Designing a nanobody against a UPF0235 protein

This site posed the problem of gripping a patch of strands, flanked by helix and loop, where greasy side chains lay among hydroxyls, positive charges and backbone groups needing hydrogen-bond partners. The target was UPF0235 protein UV38_C0003G0035, from unclassified Candidatus Dependentiae. All structures were computed, and every effect came from comparing modelled interfaces rather than from measurement.

Target sequence: MASRNFMKITIKVIPRSGRQLFSLTKEGVLKCYLQSPPEGGRANKELIDQLSEALDIPRRAMCIVQGATSRTKVVEIEGLVSIDEVWERLGLGLQKTIV

Starting nanobody: QVQLQESGGGLVQAGGSLRLSCATSTHISSKYAMAWFRQAPGKEREFVAVLFLDGGSTDYANSVKNRFTISRDNAKNTVYLQMNSLKPEDTAVYYCAAARKGLKPDSPYNYVNWGQGTQVTVSS

The predicted pose of the binder on its target:
Amino acid sequence: MASRNFMKITIKVIPRSGRQLFSLTKEGVLKCYLQSPPEGGRANKELIDQLSEALDIPRRAMCIVQGATSRTKVVEIEGLVSIDEVWERLGLGLQKTIV
Amino acid sequence: QVQLQESGGGLVQAGGSLRLSCATSTHISSKYAMAWFRQAPGKEREFVAVLFLDGGSTDYANSVKNRFTISRDNAKNTVYLQMNSLKPEDTAVYYCAAARKGLKPDSPYNYVNWGQGTQVTVSS
């Protein structure tokens, strides 16, 4: 494997939503609202698609490494070095470390 | 960073009307939404209304629907909240805020730019 930086983020998935949205909880947990049902891996594929678009990172640079069958998932992202960069790309930069 | 300043609050009798203004220090990109929240003593900030700048669509909390209207004047960098048929339950500090589109609009934790607030008091 090539030497690369990886970081992990924890995301709570809300399937069967009317819209695709991100939201931050008071406790600082990132939620991702998806339209797909949870079955058949469709929500997992949609999550990676939505993260790819929102973060401007290729889908191949991301994978779900924990919680594939759980609403709480851990996604590993190649090429990011900090959670602050994730917040900034999502438009949450002013809330980075204090939330 | 864009600065937001609310004005237009005050004391009004139940059934009355007020218009709040939110002046922004500069033009805000269509990638953003502008929203109003309110906070009564001892409570968390509560979503009131949102205006999406990329098409002018709006949404409202159920408690204010059909009584409140969010709008904007692009020439003045100002967003408004017209509040009609006011009730004592509407008493709060009202805040305007901005967030990127693609974030859930009714959560205060998704808004990174806030005004200082303006007090609205509806007399019983």

Numbering ran sequentially along each chain, not by an antibody scheme. The starting nanobody, which made most of its contacts through CDR3, served as the first working design. All mutations were in the binder.

1. Changing asparagine 110 to leucine in CDR3 made predicted binding much weaker. Asn110 had lain against the target's Ser23, hydrogen-bonding to it and to the backbone of Leu24. Leucine is similar in size but cannot make those side-chain bonds, which probably explained why the complex could no longer be modelled reliably.

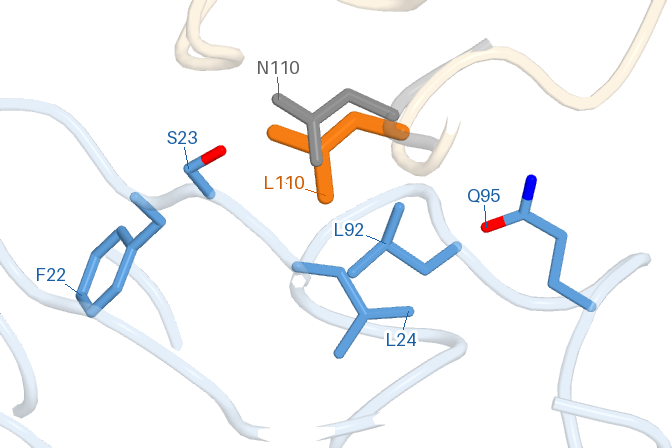
Asparagine 110 to leucine, overlaid on the earlier pose near Ser23 and Leu24, with the old side chain gray, the new one orange and target residues blue. Each close-up shows one of several predicted models, with close polar atoms joined by dashes; some don't hold up in repeat predictions, and the text doesn't count them.

2. Glycine 102 to leucine with asparagine 110 to tyrosine, both in CDR3, gave a far poorer predicted binder. Gly102 had shared a backbone hydrogen bond with the target's Phe22, but now the placement was uncertain. Losing the small amide at 110 was a plausible cause, though the two effects could not be separated.

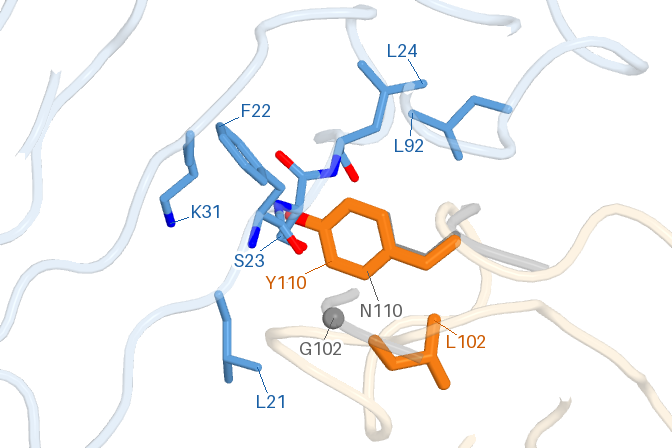
Glycine 102 to leucine and asparagine 110 to tyrosine, overlaid on the earlier pose near target Phe22, Ser23 and Leu24.

3. For leucine 103 to histidine in CDR3, the predicted effect was strongly negative. Leu103 had nestled against the target's Phe22 and Leu92, and no dependable pose survived its replacement. A polar ring presumably suited this greasy patch badly.

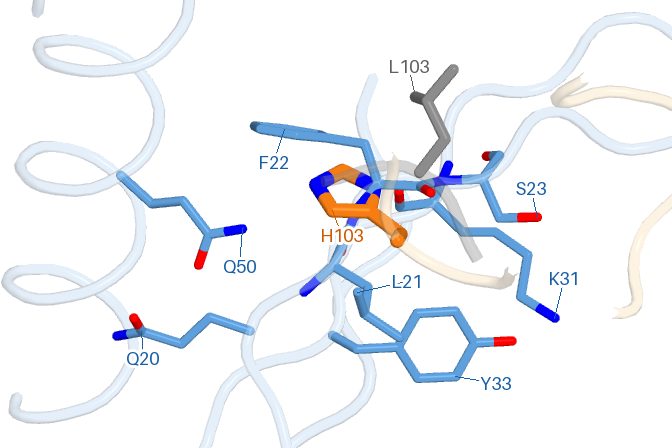
Leucine 103 to histidine, overlaid on the earlier pose near target Leu21, Phe22 and Ser23.

4. Lysine 104 to isoleucine with valine 112 to serine, both in CDR3, was predicted to destabilize the complex greatly. Lys104 had rested on the target's Leu21, Ser23 and Tyr33 and bonded backbone to backbone with Phe22, while Val112 had touched Leu92 and Gln95. Both replacements were shorter or smaller, so either might have loosened the packing and left the pose unresolved.

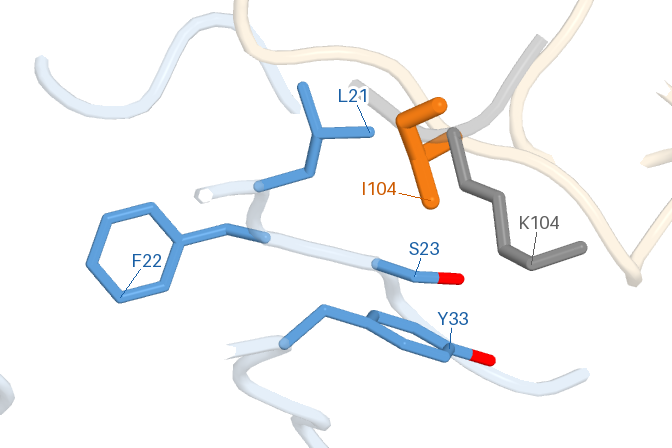
Lysine 104 to isoleucine beside target Leu21, Phe22, Ser23 and Tyr33.

5. With asparagine 110 to glutamine, predicted binding was much weaker. The amide was retained, yet the model found no reliable arrangement. One extra methylene probably spoiled the hydrogen-bond geometry with the target's Ser23 and Leu24, suggesting that length mattered as well as polarity.

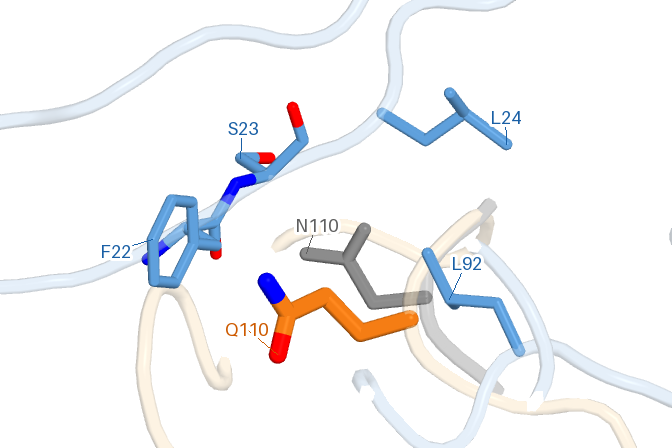
Asparagine 110 to glutamine, overlaid on the earlier pose near target Ser23 and Leu24.

6. Glycine 102 to glutamate with proline 108 to glutamate, both in CDR3, produced a better predicted binder. Glu102 kept the backbone bond to the target's Phe22. Pro108 had grazed target Gln95, whereas Glu108 found no lasting partner. Elsewhere, the binder's framework Glu44 lost its salt bridge to target Lys26, and the binder's Arg100 left target Gly91. These contacts did not explain the gain, but both mutations entered the working design.

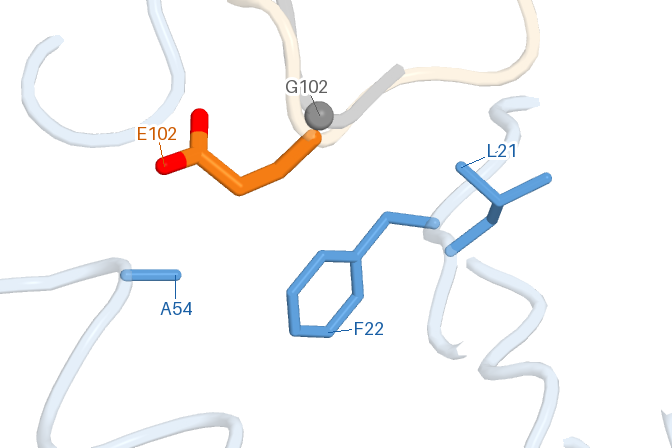
Glycine 102 to glutamate beside target Leu21, Phe22 and Ala54.

7. Isoleucine 28 to histidine in CDR1, combined with glutamate 102 to serine, had a large negative predicted effect. Ile28 had made no persistent target contact, and Glu102 had bonded to the target's Phe22 through its backbone, which serine could also offer. The contacts thus gave no clear reason why the pose became uncertain.

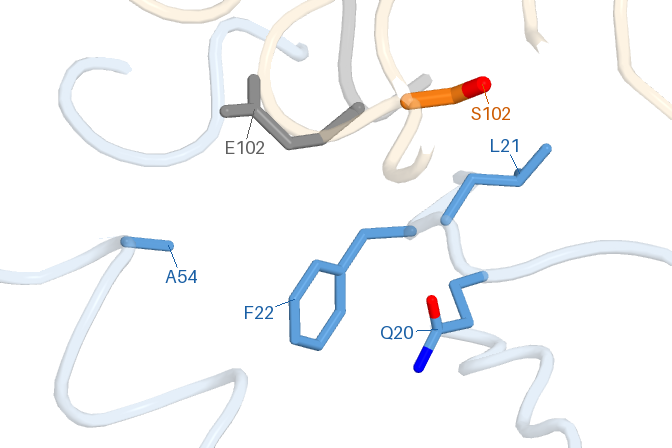
Glutamate 102 to serine beside target Leu21, Phe22 and Ala54.

8. Tyrosine 32 to proline in CDR1 with tyrosine 109 to valine in CDR3 made a much poorer predicted binder. Tyr32 had only brushed the target's Gln95, but Tyr109 had leaned on Thr25 and Lys26. Valine lacks that broad ring, and proline could have distorted CDR1. Either might have accounted for the lack of a trustworthy pose.

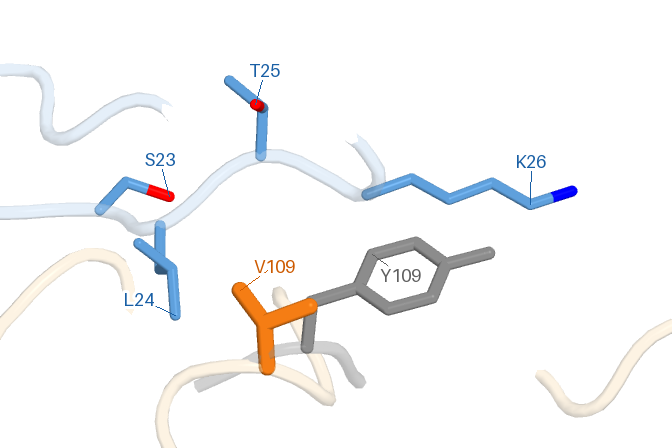
Tyrosine 109 to valine, overlaid on the earlier pose near target Thr25 and Lys26.

9. Serine 29 to aspartate with tyrosine 32 to tryptophan, both in CDR1, was predicted to destabilize the complex severely. Ser29 had no regular target partner and Tyr32 only a marginal one, Gln95, so direct contacts hardly explained why the binder could no longer be placed. Added charge or bulk may have disturbed the loop.

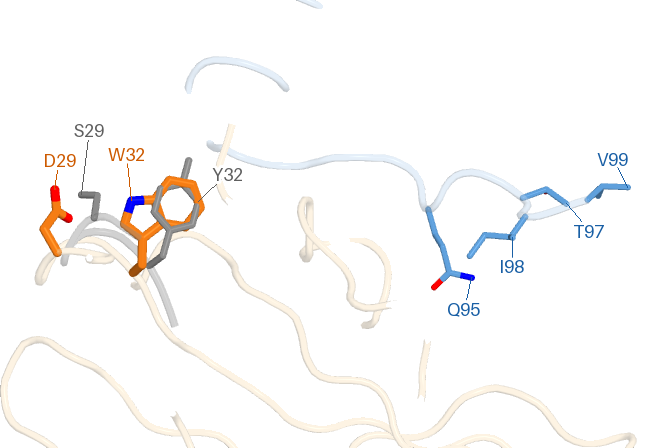
Serine 29 to aspartate and tyrosine 32 to tryptophan, with target Gln95, Thr97, Ile98 and Val99.

10. Phenylalanine 52 to tyrosine in CDR2 made predicted binding stronger. Phe52 had scarcely reached the target's Arg19, whereas Tyr52 hydrogen-bonded to it. The added hydroxyl apparently supplied a polar partner while preserving the ring. Tyr52 joined the working design.

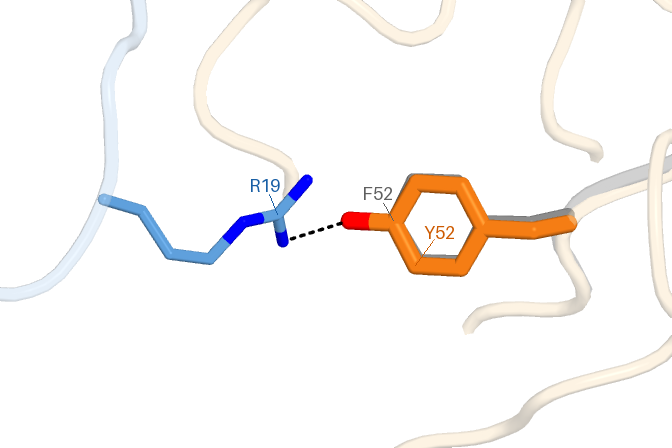
Phenylalanine 52 to tyrosine beside target Arg19.

11. The predicted effect of glutamate 102 to leucine was strongly negative. Leucine could in principle have kept the backbone bond to the target's Phe22, but no credible pose emerged. The contacts left this result unexplained.

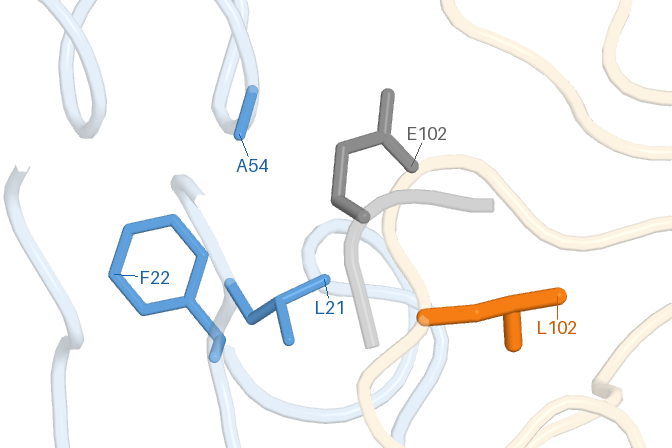
Glutamate 102 to leucine beside target Leu21, Phe22 and Ala54.

12. Alanine 33 to methionine in CDR1 left predicted binding about the same. Neither side chain made sustained contact with the target, consistent with the neutral result, and the working design kept alanine.

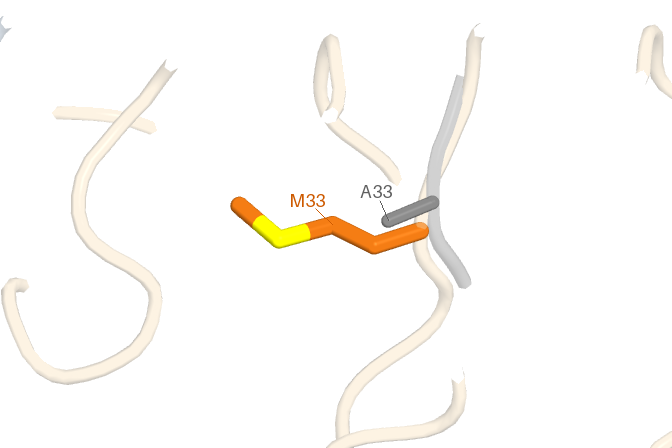
Alanine 33 to methionine, with no target residue close enough to draw.

13. Leucine 103 to proline with serine 107 to valine, both in CDR3, yielded a far poorer predicted binder. Leu103 had packed against the target's Phe22 and Leu92, while Ser107 had only skimmed Ser23 and Leu24. The pose became unreliable, perhaps because proline removed that packing and constrained the loop, although valine may have contributed.

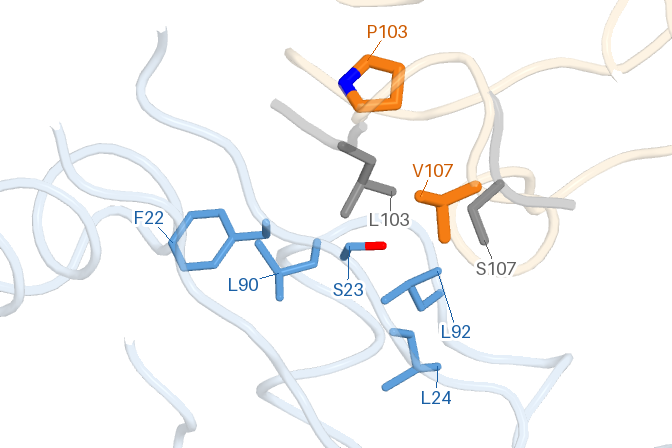
Leucine 103 to proline and serine 107 to valine, overlaid on the earlier pose near target Phe22, Ser23, Leu24 and Leu92.

14. After lysine 104 to leucine, predicted binding was much weaker. Yet Leu104 still touched the target's Leu21, Ser23 and Tyr33 and kept the backbone bond to Phe22, so lost contacts were not the explanation. Lysine's reach or charge may have mattered, which would also fit the isoleucine in candidate 4.

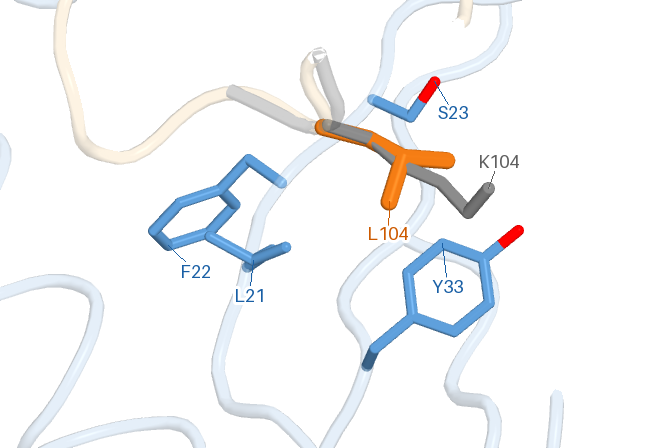
Lysine 104 to leucine beside target Leu21, Phe22, Ser23 and Tyr33.

15. Alanine 33 to methionine together with glutamate 102 to leucine was predicted to stabilize the complex. Leu102 retained the backbone bond to the target's Phe22 and added nonpolar packing against Phe22 and Ala54, while Met33 still had no stable target contact. Separately, leucine had been very unfavorable and methionine neutral, so the gain belonged to the pair. Met33 may have supported CDR3 from within the binder, though the contacts did not show this. Both entered the working design.

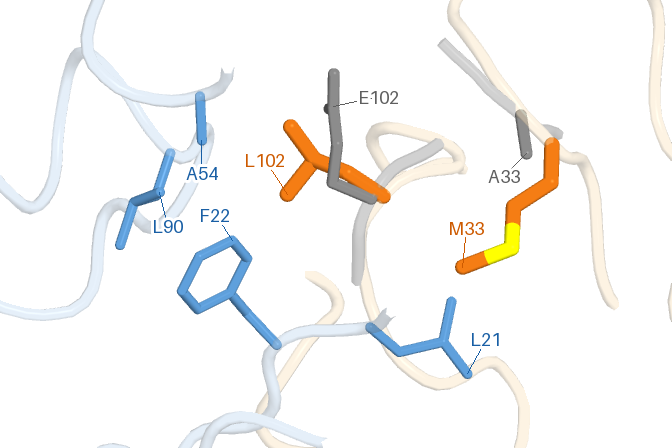
Alanine 33 to methionine and glutamate 102 to leucine, with target Leu21, Phe22, Ala54 and Leu90.

16. Leucine 102 to tyrosine with tyrosine 109 to valine had a large negative predicted effect, and no convincing pose remained. The larger ring may have fitted poorly where Leu102 had met the target's Phe22 and Ala54. Valine again removed the ring that had lain on Thr25 and Lys26, but was never tested alone.

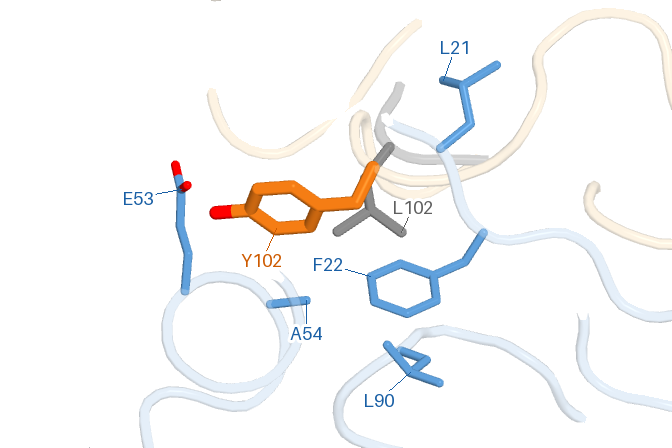
Leucine 102 to tyrosine beside target Phe22, Glu53, Ala54 and Leu90.

Candidate 15 was the best overall, carrying Met33, Tyr52, Leu102 and Glu108. It was a far better predicted binder than the starting nanobody, with a confidently modelled interface.

Final sequence: QVQLQESGGGLVQAGGSLRLSCATSTHISSKYMMAWFRQAPGKEREFVAVLYLDGGSTDYANSVKNRFTISRDNAKNTVYLQMNSLKPEDTAVYYCAAARKLLKPDSEYNYVNWGQGTQVTVSS

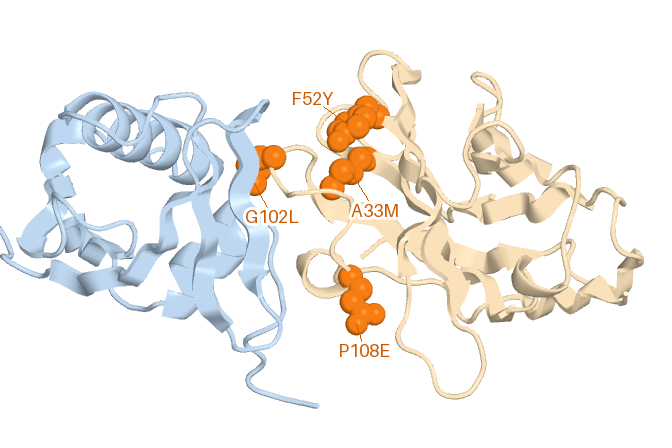
The whole final complex, with the target pale blue, the binder pale orange and side chains that differ from the start as orange spheres.

The predictions favored a CDR3 lying along the target's Leu21 to Lys26, with the backbone of binder positions 102 and 104 hydrogen-bonded to Phe22. They favored a short amide, Asn110, for the target's Ser23 and Leu24, a hydrophobic Leu103 for Phe22 and Leu92, and a long, charged Lys104 across Leu21, Ser23 and Tyr33. In CDR2, the hydroxyl-bearing Tyr52 suited target Arg19. Leucine at 102 suited the target's Phe22 and Ala54, but was favored only alongside the binder's Met33.

The clearest things to avoid were a longer or nonpolar side chain at 110, a polar ring at 103 and leucine at 104. Keeping Tyr109 against the target's Thr25 and Lys26, Val112 against Leu92, and Tyr32 in CDR1 also looked prudent, although that evidence came only from paired mutations.